A phenylalanine in one of the target's loops, flanked by proline and valine, is the landmark of this site. The target is the probable endolytic peptidoglycan transglycosylase RlpA from Myroides, and the binder is a helical minibinder of 78 residues. All structures and binding effects here are computed and would need confirming by experiment.

Target sequence: MKSNYSIKYYFIVIILTLFLGSCSSVKNGQYTSKGNYKSNVRASYYHKKFNGKRTASGEKFHNSGMTAAHKSLPFNTKVKVTNVSNKKSVKVRINDRGPFVKGREIDLSKKAFMKLADHKGEGLLQVDIKIIK

Starting binder: DEEEEIEEEFPGMDESFLEMARIAREQARRKKEAGGSEGEIAKVFEETFQGFIARQDDEKLEKYKENLIKLMLKFLAA

Backbone model:
């Protein structure tokens, strides 16, 4: 009736659910210190197909939101992202994980990206990232 | 050395999976060294997996599921 894969899968789901339900972060502020975080790193933006999908934080993604994905910054960290070539900047809140591509540091909502870009056809920007809060 | 280990542990996995796995392990390791509980460490994996899974087509999810489980279990067993 039940296979070993079914039992193993149930145990993994149960473990993840229990850890998620009982997790209380006491020392989760390691990356919240204000100041310069990284310089001259690559930023891109979300593909439009993500609109309405849930981010890693559980929130729904909206292309018009001022949010971003980052590999490790705590959720709800606010950062100022500055385009190094034109000095335009935006403030975004981290609510997702990624990108999962070497050499790409942050994925912005399309709205945030377009506020930084000089040209509508740009797919990548070089940016500085500063933690605000 | 750590990059070679992940490629050997998950043969046939694409580079997107391998990069996610490297990130998850490094963040879990940092959480553990900072005194994080097992629940806090598991949350690191869950957050990373959720972001990765959301970016994948449904057809790819089945091939990743067993290796996602393997990734977390090997870390917790170490």
């Amino acid at each position: 009736m039940k296979s070993n894969y079914s039992i193993k899968y149930y145990f993994i789901v149960i473990i993840l659910t229990l850890f998620l339900g009982s997790c209380s972060s006491v020392k989760n502020g390691q990356y919240t210190s204000k100041g310069n975080y990284k310089s001259n790193v690559r930023a891109s933006y979300y593909h439009k197909k993500f609109n309405g999908k849930r981010t890693a934080s559980g929130e729904k993604f909206h292309n018009s939101g001022m949010t971003a994905a980052h590999k490790s910054l705590p959720f709800n960290t606010k950062v100022k992202v500055t385009n190094v070539s034109n000095k335009k900047s935006v403030k975004v809140r981290i609510n997702d994980r990624g990108p999962f591509v070497k050499g790409r540091e942050i994925d912005l909502s399309k709205k945030a990206f377009m506020k930084l870009a000089d040209h509508k056809g740009e797919g990548l920007l070089q940016v500085d990232i500063k933690i605000i809060k | 050395d750590e990059e070679e280990e992940i490629e050997e542990e998950f043969p046939g996995m694409d580079e997107s999976f391998l990069e996610m796995a490297r990130i998850a392990r490094e963040q879990a390791r940092r959480k553990k060294e900072a005194g994080g509980s097992e629940g806090e460490i598991a949350k690191v994996f869950e957050e990373t997996f959720q972001g990765f899974i959301a970016r994948q087509d449904d057809e790819k999810l089945e091939k990743y599921k067993e290796n996602l489980i393997k990734l977390m279990l090997k870390f917790l067993a170490a």

That phenylalanine is the target's F100, and the binder starts with E19, M20, I23, T48, F52 and R55 against it. Each step mutates the current lead, initially the starting binder, and is compared with it.

## Step 1: Position 57

Q: The binder's D57, in a loop, forms a salt bridge with the target's K49. What does D57->M do?

A: Predicted affinity is far lower, and the mutation is dropped. No reliable pose emerges. Methionine cannot pair with lysine's charge, but it may also disturb the binder's loop, a setting that often suits aspartate.

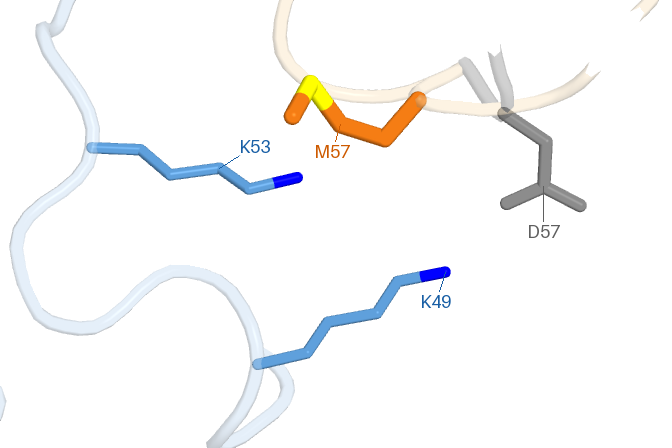
D57->M overlaid on the earlier pose near target K49 and K53, with the old side chain gray, the new one orange and target residues blue. The close-ups each come from a single predicted structure, whose polar contacts are dashed; some don't hold up in repeat predictions, and the text doesn't count them.

## Step 2: Position 55

Q: In helix 3, the binder's R55 lies against target F50 and F100, hydrogen-bonds to the R97 backbone and pairs with D107. How does R55->D fare?

A: It comes out far behind in the prediction and is discarded. The complex cannot be modelled with confidence. Aspartate is probably too short to cover the aromatic rings, and it would repel the target's D107.

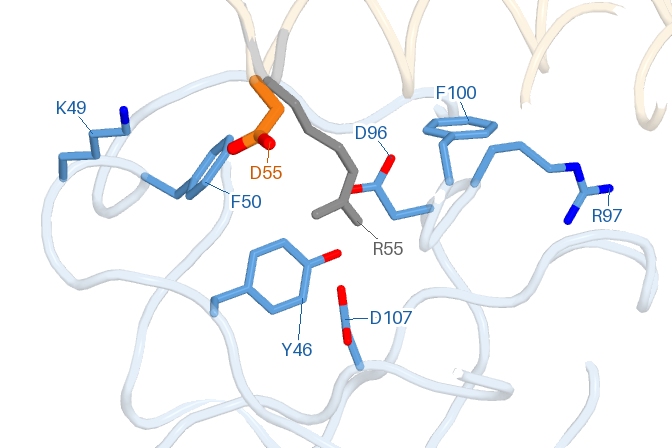
R55->D overlaid on the earlier pose among target F50, D96, R97, F100 and D107.

## Step 3: Position 50

Q: The binder's Q50, also in helix 3, touches target A56. What follows from Q50->R?

A: Computed binding goes up, making this the current lead. Arginine keeps the A56 contact, so the contacts do not explain the gain. The salt bridge from binder D57 to target K49 disappears, suggesting that its loss alone does not account for step 1.

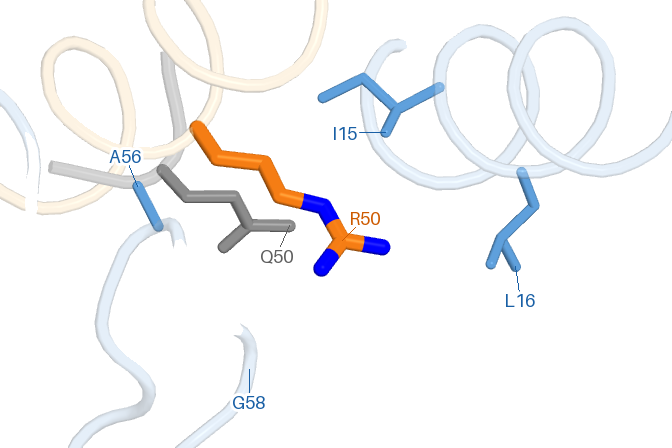
Q50->R near target A56 and G58.

## Step 4: Positions 27 and 65

Q: The binder's Q27 in helix 2 meets target S72, while K65 in helix 4 rests on target I7 and F11. What is the effect of Q27->R/K65->L?

A: The predicted effect is negative, and neither mutation is kept. The binder shifts, with its R27 against target S72 and R97 and its L65 retaining only F11. Repulsion between the two arginines is a plausible cause, though neither mutation is tested alone.

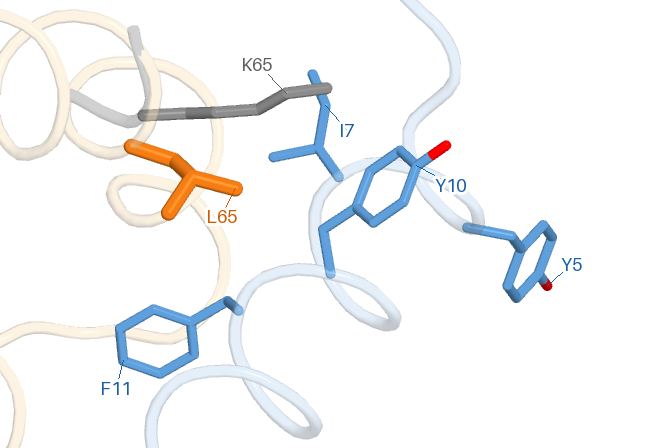
K65->L near target I7 and F11.

## Step 5: Position 20

Q: The binder's M20 in helix 2 sits against target F100. How does M20->Y compare?

A: It underperforms in silico, so methionine stays. Tyrosine still touches F100, but the binder's R55 loses contact with that ring. The stiffer, bulkier side chain may crowd a spot that flexible methionine fits.

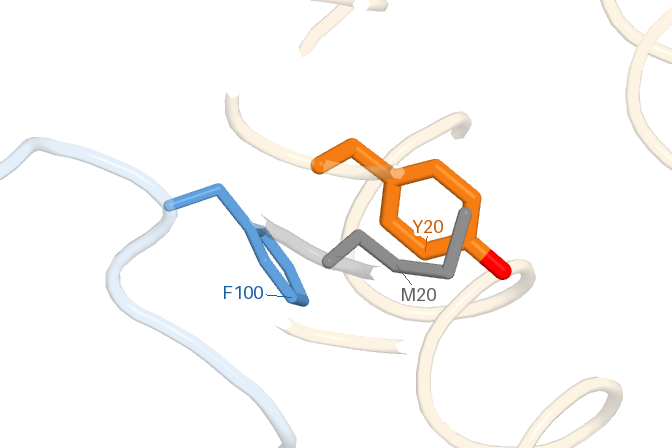
M20->Y beside target F100.

## Step 6: Position 15

Q: The binder's E15 in helix 2 only grazes target K102. What happens with E15->D?

A: Predicted affinity is about the same, and the current lead stands. Aspartate brushes target F100, and the bridge from binder D57 to target K49 returns. Shortening an acid at the rim probably changes little.

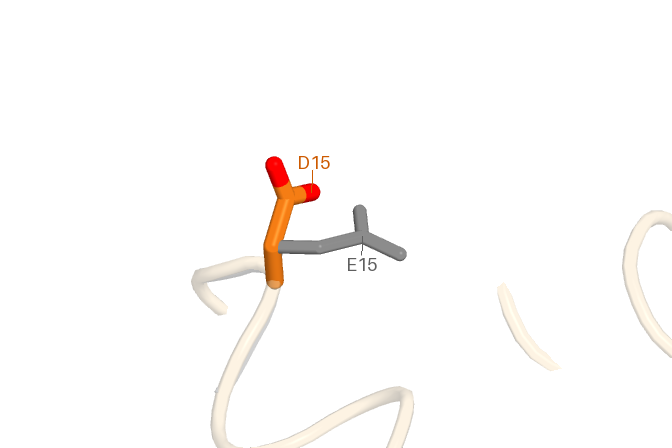
E15->D with the old binder overlaid on the new pose and no target residue near enough to draw.

## Step 7: Position 65

Q: The binder's K65 lies on target I7 and F11. What does K65->A bring?

A: Computed binding is essentially level, and the mutation is not adopted. Alanine lightly touches target K8 and I12. The pose moves, bringing binder E46 onto target L16 and binder I69 onto target I12. These contacts may compensate, and lysine appears dispensable here.

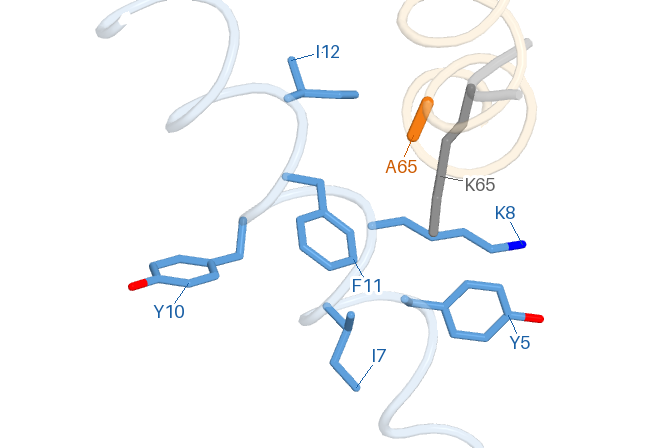
K65->A near target I7, K8, F11 and I12.

## Step 8: Positions 20, 46 and 65

Q: The binder's M20 touches target F100, E46 in helix 3 touches target I15, and K65 touches target I7 and F11. How does M20->Y/E46->F/K65->F fare?

A: The predicted effect is strongly negative, and all are dropped. No dependable pose is found. M20->Y is already unfavorable alone, and the added phenylalanines may worsen crowding, but their shares cannot be separated.

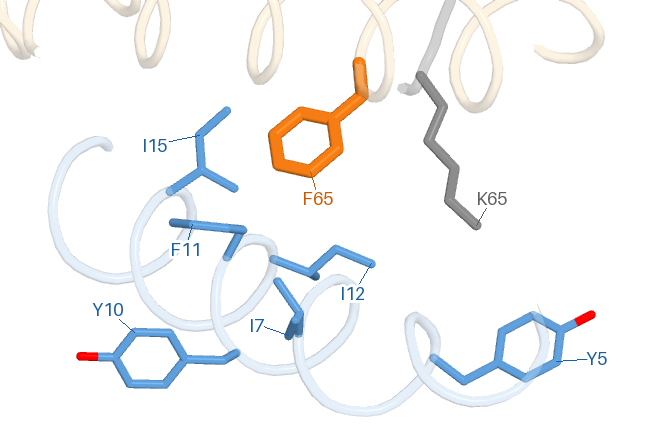
K65->F near target I7, F11 and I15.

## Step 9: Positions 40 and 47

Q: In helix 3, the binder's E40 has no lasting target contact, while E47 lies against target F75 and R97 and forms a salt bridge with the latter. What comes of E40->W/E47->K?

A: Computed binding goes down sharply, leaving the current lead in place. The binder's placement becomes uncertain. Lysine would set a positive charge beside the target's R97, although the bulky tryptophan could also contribute.

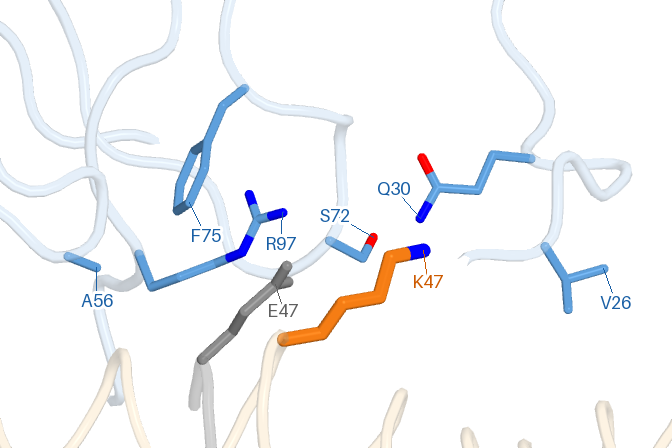
E47->K near target F75 and R97.

## Step 10: Positions 27, 38 and 47

Q: The binder's Q27 touches target S72, E38 in helix 3 has no steady partner, and E47 contacts target F75 and pairs with R97. How does Q27->L/E38->D/E47->Q compare?

A: It outperforms in silico, and all three mutations enter the current lead. Binder L27 meets target S72 and R97, Q47 meets target A56 and F75, and D38 stays off the interface. Leucine may cover the nonpolar part of R97 without repelling it, though no mutation can be credited individually. The salt bridge to R97 is dispensable in this combination.

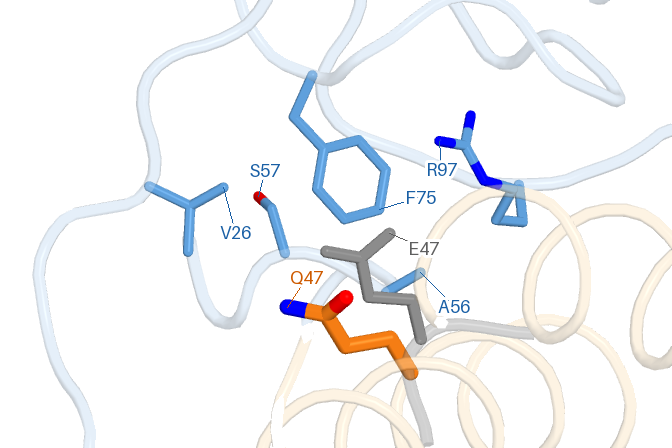
E47->Q near target A56, F75 and R97.

## Step 11: Position 31

Q: The binder's K31 in helix 2 makes no consistent target contact. What does K31->R do?

A: The predicted effect is neutral, so it is not carried forward. Arginine reaches target V26, and binder R55 gains a hydrogen bond to target Y46. These additions apparently count for little.

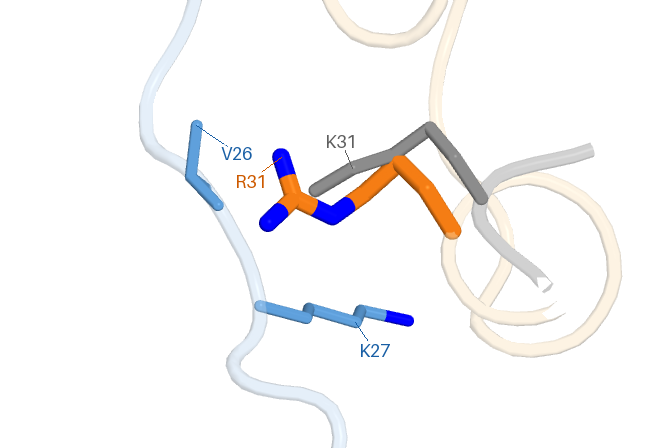
K31->R near target V26 and K27.

## Step 12: Positions 31, 55 and 61

Q: The binder's K31 and, in helix 4, L61 lack steady target contacts. Its R55 now pairs with target D96 and D107, while still touching F50 and F100 and bonding to the R97 backbone. What follows from K31->L/R55->F/L61->R?

A: The variant comes out behind in the prediction and is set aside. In a shifted pose, binder F55 lies against target Y46 and F50, while L31 and R61 find no partners. Losing arginine's salt bridges and hydrogen bond is the likeliest cost, although the other mutations could affect the binder's fold.

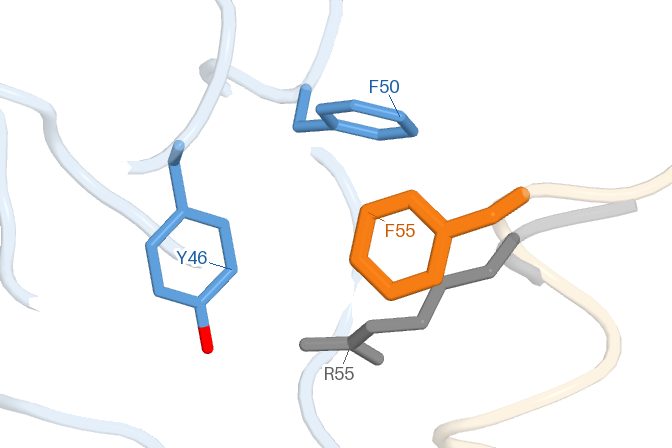
R55->F near target Y46 and F50, with the old binder overlaid on the new pose.

## Step 13: Positions 31 and 46

Q: The binder's K31 has no steady partner, and E46 now rests on target I14 and L18. What is the effect of K31->E/E46->A?

A: Predicted affinity is higher, and the pair joins the current lead. The pose shifts: binder E31 touches and hydrogen-bonds to target N28, A46 keeps L18, and D57 again pairs with target K49. The new hydrogen bond may help, as may removing a charge from a hydrophobic surface, but the two are not separated.

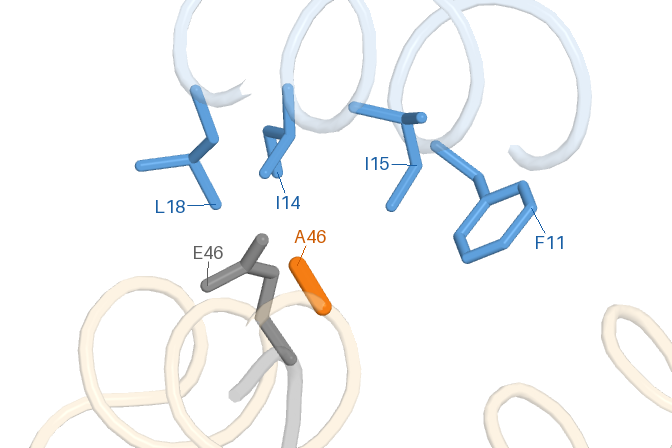
E46->A near target I14 and L18.

## Step 14: Positions 15, 27 and 54

Q: The binder's E15 skims target F100, L27 touches target S72 and R97, and A54 in helix 3 makes a backbone hydrogen bond to target K53. How does E15->L/L27->I/A54->N fare?

A: Computed binding goes down, and none is retained. Binder L15 has no steady contact, I27 keeps the same partners, and N54 hydrogen-bonds to the backbone of target R54. The contacts reveal no clear cause, though isoleucine and asparagine both suit helices less well than the residues they replace.

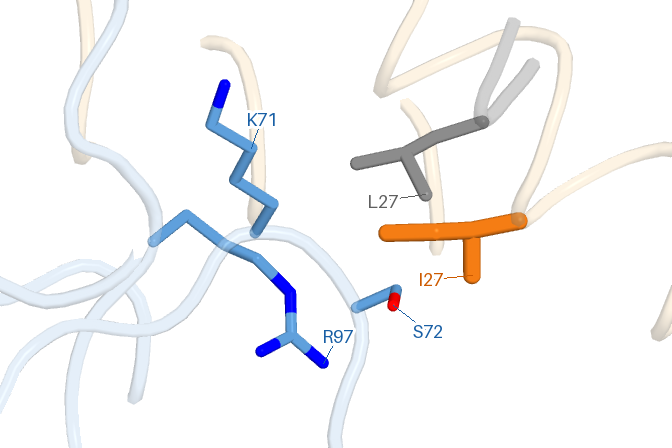
L27->I near target K71, S72 and R97.

## Step 15: Positions 9 and 76

Q: Neither the binder's E9 in helix 1 nor its L76 in helix 4 consistently touches the target. What happens with E9->M/L76->F?

A: The pair underperforms in silico and is dropped. Binder M9 reaches target I7, while F76 stays clear. As the pose moves, binder F10 and F45 gain target F11 and I14, but R55 loses target D96 and F100, and D57 loses target K49. Hydrophobic contacts at the edge seem to come at the expense of the central ones.

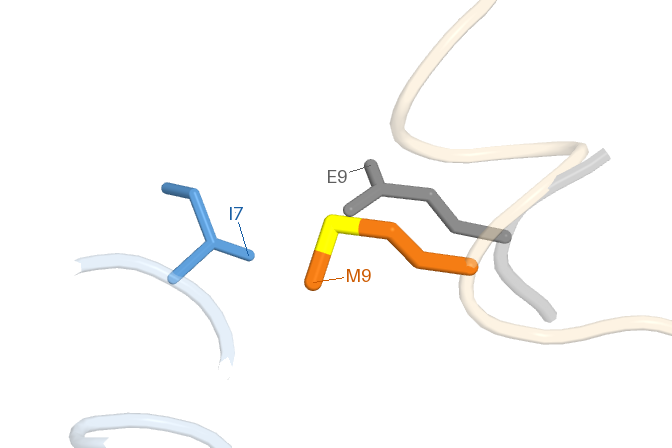
E9->M near target I7, with the old binder overlaid on the new pose.

## Step 16: Positions 50, 52 and 55

Q: In helix 3, the binder's R50 now touches target T55, F52 lies against target F100, and R55 holds its network with target F50, F100, D96, D107 and R97. What comes of R50->K/F52->R/R55->K?

A: Predicted affinity is much lower, so the current lead remains. No trustworthy pose is obtained. A charge replaces an aromatic partner of F100, and lysine lacks arginine's flat, multiply hydrogen-bonding tip. Either could matter, as could the mutation at position 50.

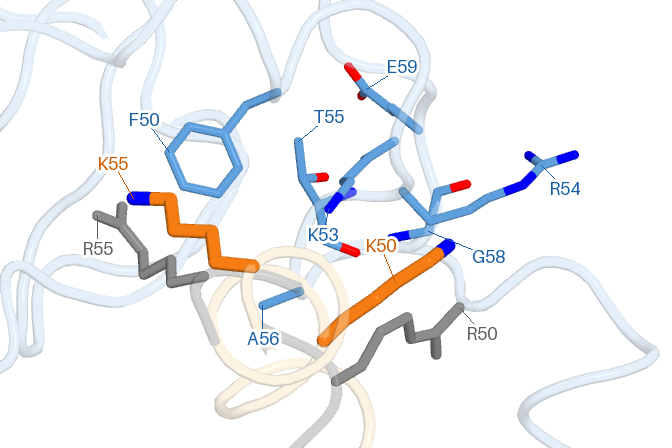
R50->K and R55->K overlaid on the earlier pose near target F50, K53 and T55.

## What the target wants

The best design is that of step 13, carrying Q27->L/K31->E/E38->D/E46->A/E47->Q/Q50->R. It comes out far ahead of the start in the prediction, with a confidently modelled interface.

Final binder: DEEEEIEEEFPGMDESFLEMARIARELARREKEAGGSDGEIAKVFAQTFRGFIARQDDEKLEKYKENLIKLMLKFLAA

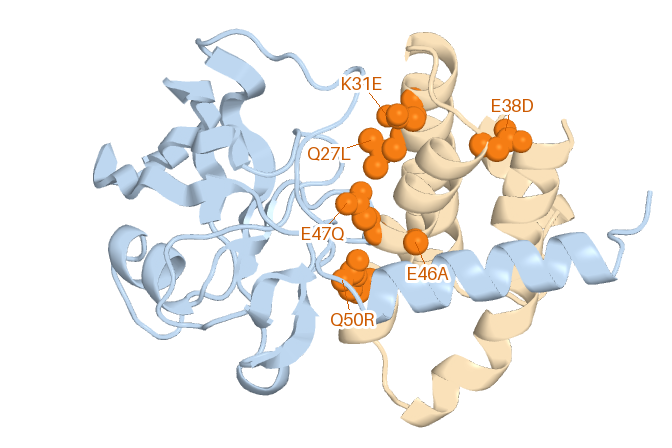
The final complex, with the target pale blue, the binder pale orange and side chains that differ from the start as orange spheres.

The predictions favor enclosing the target's F100 with largely nonpolar side chains, including binder M20, I23, T48 and F52, with flexible methionine preferred to tyrosine at 20. They favor arginine at binder position 55, where it combines aromatic packing with salt bridges to target D96 and D107, and aspartate over methionine in the loop at 57. Arginine also does better than glutamine at 50.

On evidence from combined mutations, they favor uncharged side chains near target R97 and F75 (binder L27 and Q47), a small nonpolar one against target L18 (binder A46) and a hydrogen-bond acceptor for target N28 (binder E31). Binder positions 15 and 65 tolerate at least some shortening.

The predictions argue against replacing the binder's R55, placing positive charge near the target's R97, crowding its F100, or gaining peripheral hydrophobic contacts at the cost of that central network.